The target was a DUF2795 domain-containing protein from an Armatimonadota bacterium, and the sequence used may be a single domain of it. Its site consisted of a loop near the N-terminus, the helix following that loop, and a second helix near the C-terminus. The binder was an antibody Fv.

Target sequence: MGGGFGAFLAHSNIVNFIKDVDFPCSKQDLINHAEDHNAPQKIIEALEKLPDKEYTSIADVTENMVKSKV

Starting Fv: VH: EVQLVESGGGLVQPGGSLRLSCAASGFTISDSAIHWVRQAPGKGLEWVAYILTAADLIYYADSVKGRFTISADTSKNTAYLQMNSLRAEDTAVYYCARSSEETGGFALAYWGQGTLVTVSS VL: DIQMTQSPSSLSASVGDRVTITCRASQSINNLLAWYQQKPGKAPKLLIYSATSLQSGVPSRFSGSRSGTDFTLTISSLQPEDFATYYCQQILIFPYTFGQGTKVEIK

Backbone model:
Amino acid sequence: MGGGFGAFLAHSNIVNFIKDVDFPCSKQDLINHAEDHNAPQKIIEALEKLPDKEYTSIADVTENMVKSKV
Amino acid sequence: EVQLVESGGGLVQPGGSLRLSCAASGFTISDSAIHWVRQAPGKGLEWVAYILTAADLIYYADSVKGRFTISADTSKNTAYLQMNSLRAEDTAVYYCARSSEETGGFALAYWGQGTLVTVSS
Amino acid sequence: DIQMTQSPSSLSASVGDRVTITCRASQSINNLLAWYQQKPGKAPKLLIYSATSLQSGVPSRFSGSRSGTDFTLTISSLQPEDFATYYCQQILIFPYTFGQGTKVEIK
Repeated sequence: MGGGFGAFLAHSNIVNFIKDVDFPCSKQDLINHAEDHNAPQKIIEALEKLPDKEYTSIADVTENMVKSKV
Repeated sequence: EVQLVESGGGLVQPGGSLRLSCAASGFTISDSAIHWVRQAPGKGLEWVAYILTAADLIYYADSVKGRFTISADTSKNTAYLQMNSLRAEDTAVYYCARSSEETGGFALAYWGQGTLVTVSS
Repeated sequence: DIQMTQSPSSLSASVGDRVTITCRASQSINNLLAWYQQKPGKAPKLLIYSATSLQSGVPSRFSGSRSGTDFTLTISSLQPEDFATYYCQQILIFPYTFGQGTKVEIK
């Protein structure tokens, strides 16, 4: 199981930096939130790979991490 | 062959300190996440701490924040759990475990044998 | 924190029985759930990851399934060596919480 995000990052590493964001939100809202919480650059790079859509929950984000492994 | 070997457990009084070691072989510790998981006698599993050195990521359970520190020395291929201000409820077998993308889908595919910490007067 | 509720806390079954253990997450965790087996005095052993994927070296009588936030570990034909305690664990959000465990006893 390799996500499309970071060679050694689990989804939980990425989720940790966005779990308190207000939903619904955009991809840029996720990135801004992660940056405000001092996410390492590898986390930001992984979030950049998400589709541009409205996200409704952490579960929605992680489903789209799987779909974006391409 | 991947192996994890814990050491450093023992008997300590409340308020005391211990340092646990998790010596890794068969993989480079910086390439994987190392977890500490504990189990009080007769009880279930409790996740305690996490380190992924390659990404500078460290996490703790609320029950140990401020008292425990996880670290790694990559030159010795060893992770550590420094436990300070120990309490009776910290009495448990402490396991170290490895997760990686390549085995078990980031679940805990490899475990050490555990080391017992007893906090008692 | 995400709570993981296992049921039953214990069960007794005969060799050859089909055994099911359930675990419910307090919120969606997608498929980010693992199952572990632990025998007395031993470290846990990973059985199932990603809710349904069988870990290498685990007998095919073990399987996992998911329906929403409900997860099931099934042993299709219980063997004497399956006498153990089973734990689920979510790995979506730190802290990586475990269920309280299910002890399987053989009649």

All structures and mutation effects described here were computed, and none came from experiment. Numbering runs sequentially along each chain and follows no antibody scheme. H: and L: mark the binder's heavy and light chains, and residues without a prefix belong to the target.

In the starting model, the heavy chain covered the loop from Ala7 to Ala10, and H:Tyr50 hydrogen-bonded to Asn13. The light chain met Ser12 and Val15 on the first helix and Ala59 and Thr62 on the second.

## Mutant 1: H:p.Leu52Ile

The mutation modeled was H:p.Leu52Ile, in CDR-H2, and it appeared to enhance binding over the starting design. Leucine had rested against Phe8, whereas isoleucine lay against Leu9, and the pose shifted. H:Tyr50 gained a hydrogen bond to Asn16, L:Ile93 reached Ile58, and the L:Phe94 backbone bonded to Lys19, while L:Phe94 and L:Tyr96 let go of Ser12.

Isoleucine is as hydrophobic as leucine but branches closer to the backbone, and that shape may have seated the Fv better along the first helix. This mutant became the running best.

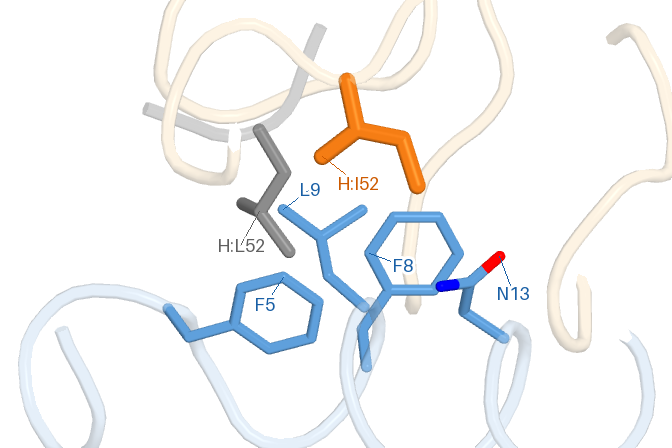
H:p.Leu52Ile with target Phe5, Phe8, Leu9 and Asn13, showing the old side chain in gray, the new one in orange and the target's residues in blue. Here and below, any dashes link polar atoms that lie close in one sampled model; the description keeps to bonds found in a majority of the models.

## Mutant 2: H:p.Ser30Gly

Per the model, H:p.Ser30Gly probably left recognition of the target intact. Neither serine nor glycine made lasting contact from this CDR-H1 position, which suggested that the hydroxyl was dispensable. The running best was unchanged.

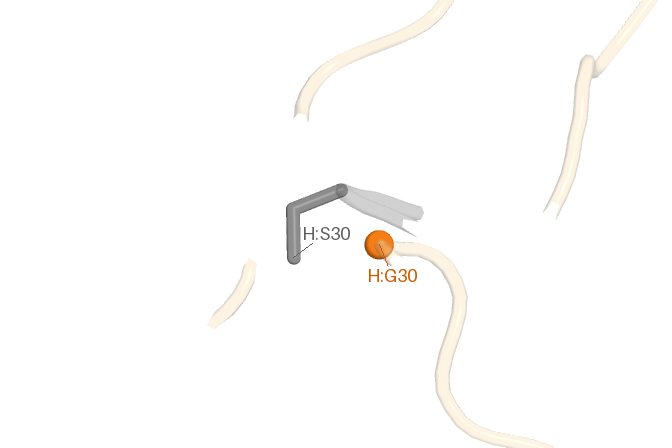
H:p.Ser30Gly, with no target residue near enough to be drawn.

## Mutant 3: H:p.Tyr50Glu, L:p.Leu32Ser, L:p.Leu92Tyr

When H:p.Tyr50Glu, L:p.Leu32Ser and L:p.Leu92Tyr were applied together, predicted binding went down sharply, and the Fv could not be placed reliably. H:Tyr50 had hydrogen-bonded to Asn13 and Asn16. L:Leu32 in CDR-L1 had grazed Thr62, and L:Leu92 in CDR-L3 had lain against Ile58, Ala59 and Thr62.

Glutamate lacks tyrosine's reach and hydroxyl donor, serine offers little nonpolar surface, and a ring at L:92 may have crowded the second helix. The causes could not be separated, and all three mutations were dropped.

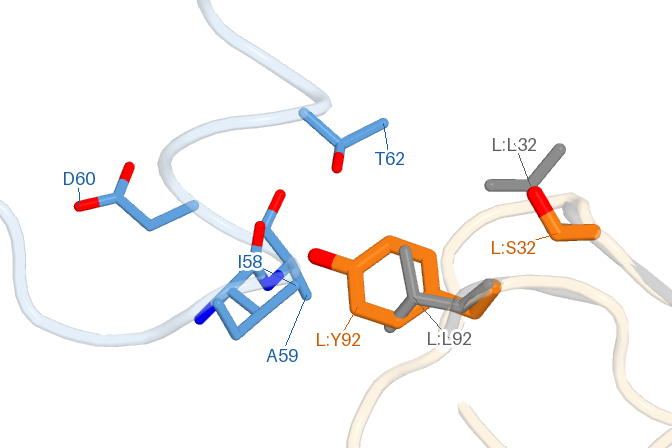
L:p.Leu92Tyr and L:p.Leu32Ser laid onto the earlier design's pose, with target Ile58, Ala59, Asp60 and Thr62.

## Mutant 4: L:p.Leu92Pro

For L:p.Leu92Pro, predicted affinity was greatly diminished versus the running best. No dependable pose replaced the one in which leucine had covered Ile58, Ala59 and Thr62. Proline is shorter and constrains the backbone, so it may have both removed that packing and bent CDR-L3. Leucine was retained.

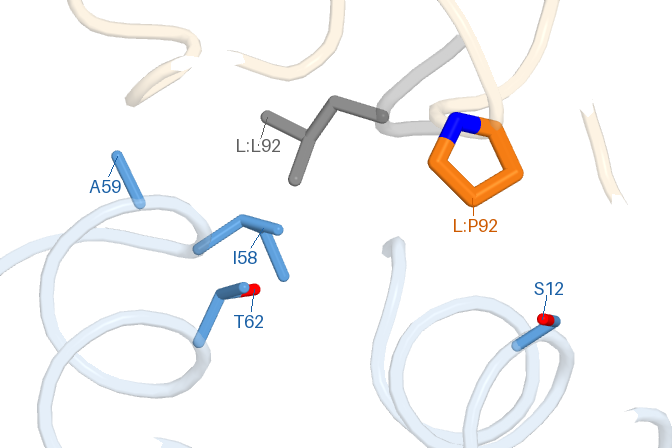
L:p.Leu92Pro laid onto the earlier design's pose, with target Ser12, Ile58, Ala59 and Thr62.

## Mutant 5: H:p.Ser100Val, H:p.Gly105Glu, L:p.Asn30Val

With the running best as the baseline, H:p.Ser100Val, H:p.Gly105Glu and L:p.Asn30Val kept predicted affinity about level. In CDR-H3, H:100 stayed clear of the target, and H:105 exchanged a glancing contact with Phe8 for equally faint ones with Ala10 and His11. In CDR-L1, valine gave up asparagine's hydrogen bond to the Ala59 backbone but lay against Ala59, Thr62 and Glu63.

The pose moved, bringing H:Ile52 and H:Ala55 onto Phe8 and bonding the L:Leu92 backbone to Ser12, while L:Ile93 left Ile58. Gains and losses may have canceled, and the mutations were not kept.

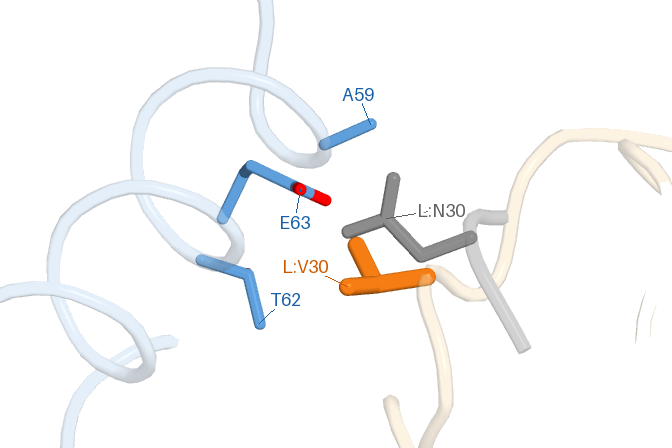
L:p.Asn30Val with target Ala59, Thr62 and Glu63.

## Mutant 6: H:p.Glu101Arg

The change modeled here was H:p.Glu101Arg, and it appeared to impair binding severely. The CDR-H3 glutamate had leaned on Phe8, and with arginine the model found no convincing complex. No salt bridge had been seen at this position, so arginine's bulk could have mattered as much as its opposite charge. Glutamate stayed.

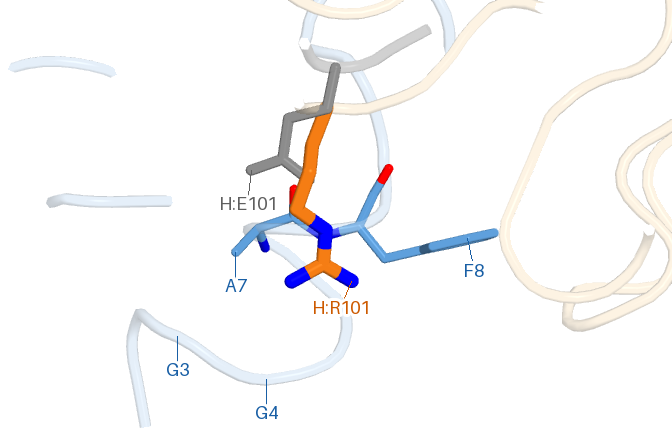
H:p.Glu101Arg with target Gly3, Gly4, Ala7 and Phe8.

## Mutant 7: L:p.Phe94Tyr

Per the model, L:p.Phe94Tyr probably enhanced recognition of the target by a wide margin. Both CDR-L3 rings lay against Asn16 and Lys19. The backbone hydrogen bond to Lys19 persisted, though the one to Asn16 did not. Elsewhere, H:Ile52 picked up Ala7, and H:Ala55 and H:Leu57 closed on Phe8.

A more polar ring plausibly suited these polar neighbors, but the hydroxyl showed no hydrogen bond to the target, so the contacts only partly explained the gain. This mutant became the running best.

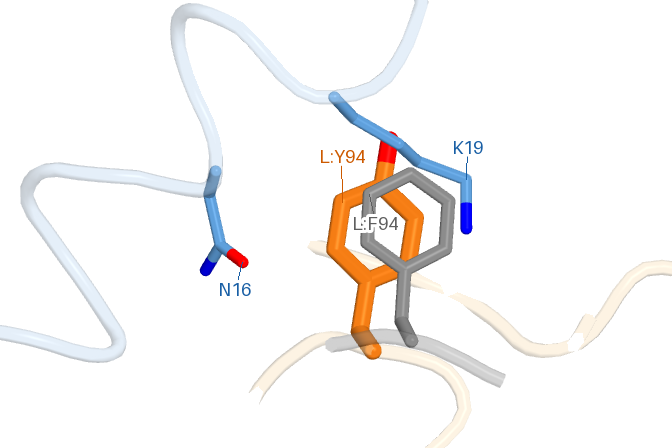
L:p.Phe94Tyr with target Asn16 and Lys19.

## Mutant 8: H:p.Gly105Tyr, L:p.Ile93Val, L:p.Tyr96Phe

Once H:p.Gly105Tyr, L:p.Ile93Val and L:p.Tyr96Phe were introduced, expected binding fell steeply, leaving no trustworthy pose. H:Gly105 had skimmed Ser12. In CDR-L3, L:Ile93 had spanned Val15, Lys19 and Ile58, and L:Tyr96 had sat against Ser12 while hydrogen-bonding to Asn16.

The mutant added bulk near Ser12, shortened a hydrophobic side chain and removed a hydroxyl. Any of these could have been responsible, and none was kept.

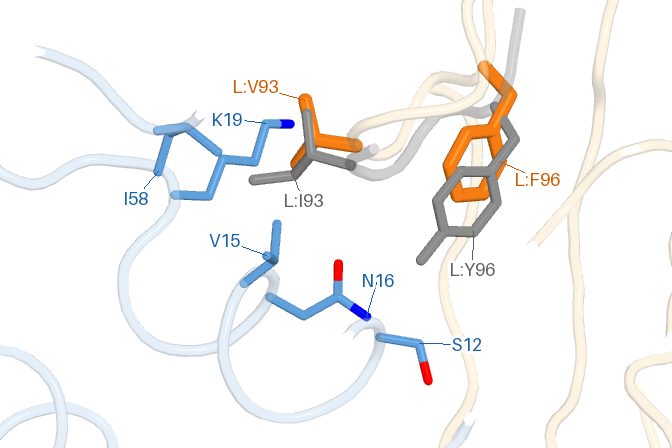
L:p.Ile93Val and L:p.Tyr96Phe with target Ser12, Val15, Asn16, Lys19 and Ile58.

## Mutant 9: H:p.Arg98Leu

H:p.Arg98Leu left predicted affinity diminished versus the running best. Neither residue engaged the target steadily, yet the H:Gly104 backbone lost its hydrogen bonds to the backbone of His11 and Ser12, and L:Asn30 lost its packing against Ala59. Arginine at the base of CDR-H3 often supports that loop's shape, so the effect was probably indirect. Arginine was retained.

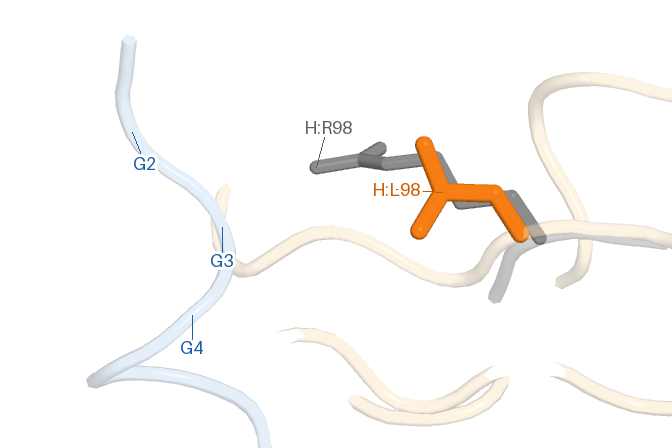
H:p.Arg98Leu with target Gly2, Gly3 and Gly4.

## Mutant 10: H:p.Ile52Leu

Taking the running best as the baseline, the reversion H:p.Ile52Leu lowered predicted affinity greatly. Isoleucine had by now settled against Ala7 and Asn13, whereas leucine returned to Phe8. H:Leu57 moved from Phe8 to Asn13, and the hydrogen bonds from H:Tyr50 to Asn16 and from H:Gly104 to His11 disappeared.

New bonds from the L:Tyr94 backbone to Asn16 and from L:Tyr96 to Ser12 evidently did not compensate. As in mutant 1, isoleucine's shape seemed to favor the link between H:Tyr50 and Asn16, and isoleucine stayed.

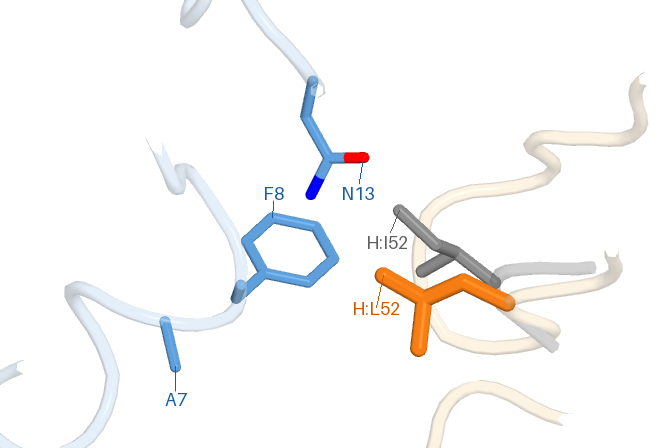
H:p.Ile52Leu with target Ala7, Phe8 and Asn13.

## Mutant 11: H:p.Ile52Leu, H:p.Phe106Gln, L:p.Tyr94Phe

This model combined H:p.Ile52Leu, H:p.Phe106Gln and L:p.Tyr94Phe, which appeared to impair binding badly and gave no credible pose. H:Phe106 in CDR-H3 had covered Ala7, Ala10, Ser12 and Asn13. H:Ile52 had met Ala7 and Asn13, and L:Tyr94 had met Asn16 and Lys19.

The two reversions undid both earlier gains and could have accounted for the loss, so little was learned about glutamine itself. The running best was unchanged.

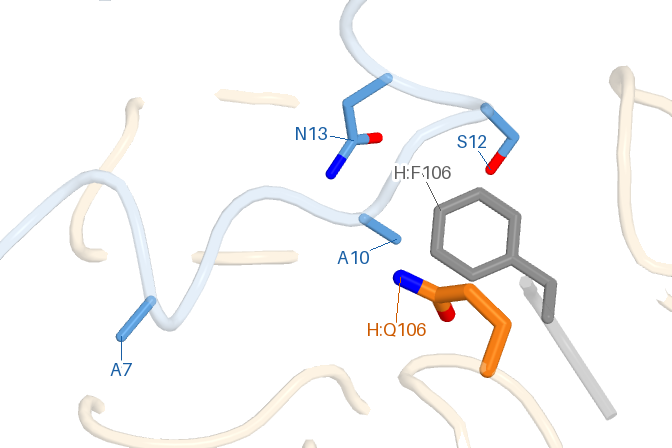
H:p.Phe106Gln with target Ala7, Ala10, Ser12 and Asn13.

## Mutant 12: H:p.Ser100Asp

Per the model, H:p.Ser100Asp probably impaired recognition of the target. Serine had made no regular contact, and aspartate only brushed Phe5. H:Gly104 lost its backbone bond to His11, the L:Leu92 backbone lost its bond to Ser12, and L:Tyr96 no longer rested on Ser12.

Uncharged valine had been tolerated within mutant 5, so a negative charge next to H:Glu101 may have disturbed CDR-H3. Serine was kept.

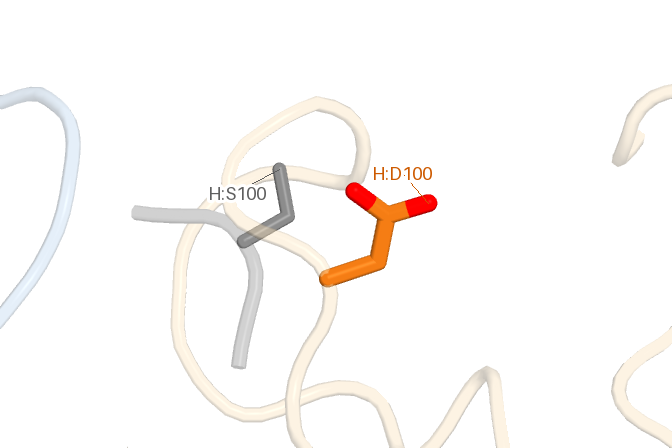
H:p.Ser100Asp, with no target residue near enough to be drawn.

## Mutant 13: H:p.Tyr110Val, L:p.Ile91Gln, L:p.Tyr96Glu

With H:p.Tyr110Val, L:p.Ile91Gln and L:p.Tyr96Glu applied, computed binding dropped heavily, and the placement of the Fv became uncertain. H:Tyr110, at the end of CDR-H3, had stood apart from the target. The L:Ile91 backbone had bonded to Ser12, and L:Tyr96 had engaged Ser12 and Asn16.

Polar replacements in CDR-L3 may have unsettled the surface facing the first helix. As in mutant 8, L:Tyr96 was not changed alone, so its role remained an inference. All three mutations were discarded.

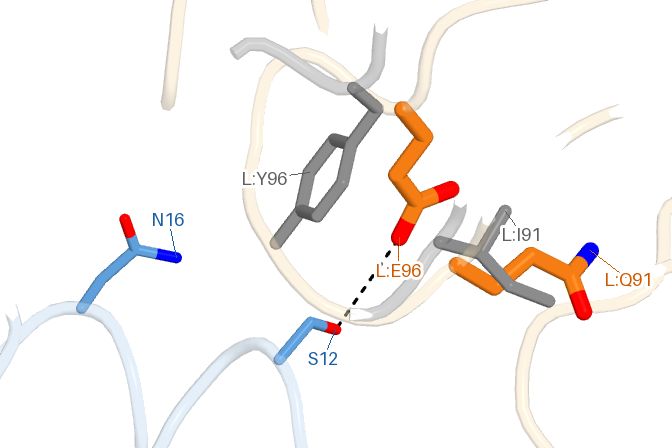
L:p.Tyr96Glu and L:p.Ile91Gln with target Ser12 and Asn16.

## Mutant 14: H:p.Ala33Phe

Under H:p.Ala33Phe, predicted affinity was reduced relative to the running best. The CDR-H1 alanine had just reached Ala7, whereas phenylalanine pressed against Phe5 and Leu9 in a shifted pose. H:Tyr50 lost its bond to Asn13, H:Gly104 lost its bond to His11, and H:Ile52 left Ala7.

The ring found hydrophobic partners but, in this setting, seemed to displace more useful contacts. This mutant was set aside.

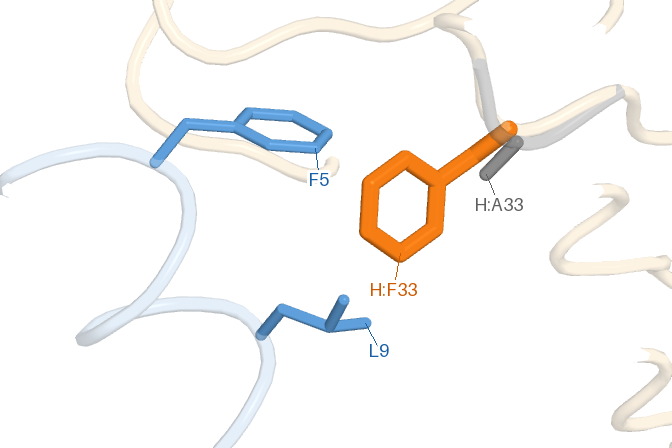
H:p.Ala33Phe with target Phe5 and Leu9, the old binder being laid onto the new pose.

## Mutant 15: H:p.Asp31Ser, H:p.Ala33Phe, H:p.Phe106Gln

Against the running best as the baseline, H:p.Asp31Ser, H:p.Ala33Phe and H:p.Phe106Gln together raised predicted affinity. In CDR-H1, H:Ser31 gave up aspartate's faint contact with Gly6 and Ala7, and H:Phe33 settled against Ala7, which alanine had only grazed. H:Gln106 traded phenylalanine's broad coverage for packing and a hydrogen bond at Ser12. The bonds from H:Tyr50 to Asn13 and from H:Gly104 to His11 were lost, as was H:Leu57's contact with Phe8.

Because H:Phe33 alone had been unfavorable, one or both partner mutations evidently changed the result. Removing the ring at H:106 may have made room for one at H:33, but that pairing was not isolated. All three mutations were carried forward.

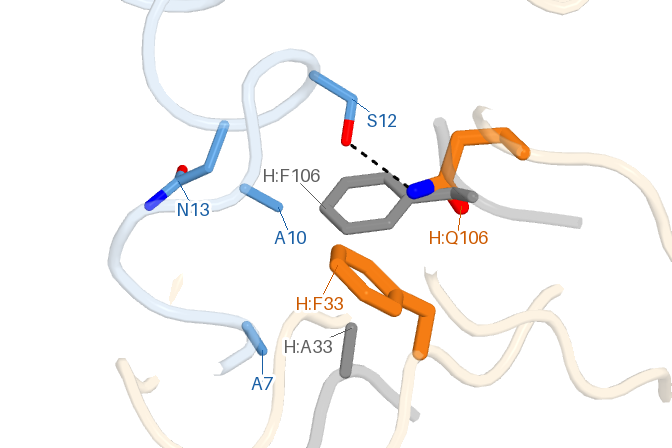
H:p.Phe106Gln and H:p.Ala33Phe with target Ala7, Ala10, Ser12 and Asn13.

## Final design and the target's preferences

Mutant 15 was the best design overall, with a confidently modeled interface and predicted binding far better than at the start. It carried H:p.Asp31Ser, H:p.Ala33Phe, H:p.Leu52Ile, H:p.Phe106Gln and L:p.Phe94Tyr.

Final Fv: VH: EVQLVESGGGLVQPGGSLRLSCAASGFTISSSFIHWVRQAPGKGLEWVAYIITAADLIYYADSVKGRFTISADTSKNTAYLQMNSLRAEDTAVYYCARSSEETGGQALAYWGQGTLVTVSS VL: DIQMTQSPSSLSASVGDRVTITCRASQSINNLLAWYQQKPGKAPKLLIYSATSLQSGVPSRFSGSRSGTDFTLTISSLQPEDFATYYCQQILIYPYTFGQGTKVEIK

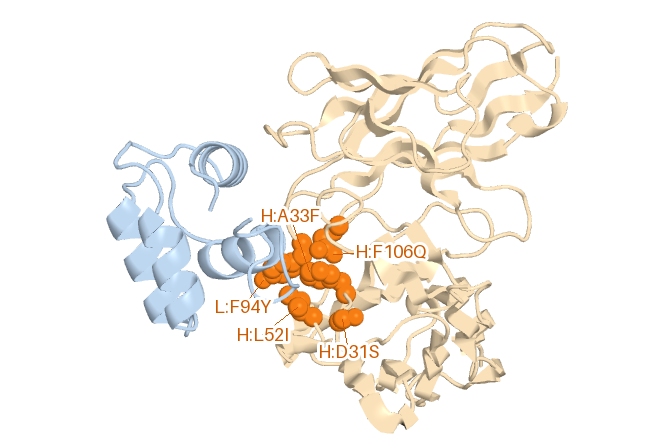
The whole final complex, with the target in pale blue, the binder in pale orange and the side chains that differ from the start as orange spheres.

Along the target's N-terminal loop, the predictions favored mostly nonpolar contact: H:Ile52 and H:Phe33 at Ala7 and H:Ala55 at Phe8, with H:Glu101 against Ala10. Around the first helix, they favored side chains that combined packing with polarity: H:Gln106 at Ser12, H:Tyr50 and H:Tyr59 at Asn16, and L:Tyr94 across Asn16 and Lys19, which also formed a salt bridge with framework L:Asp1. Aliphatic residues served the hydrophobic surfaces, with H:Leu57 at Phe17, L:Ile93 at Val15 and Ile58, and L:Leu92 on the second helix, where L:Asn30 bonded to the Ala59 backbone.

The best-supported choices were isoleucine over leucine at H:52 and tyrosine over phenylalanine at L:94, whereas H:Phe33 was favored only alongside H:Ser31 and H:Gln106. The predictions argued against proline at L:92, arginine at H:101 and, more tentatively, replacing H:Tyr50 or L:Tyr96. They also disfavored leucine at H:98 and aspartate at H:100, where changes to CDR-H3 appeared to cost contacts elsewhere in the interface.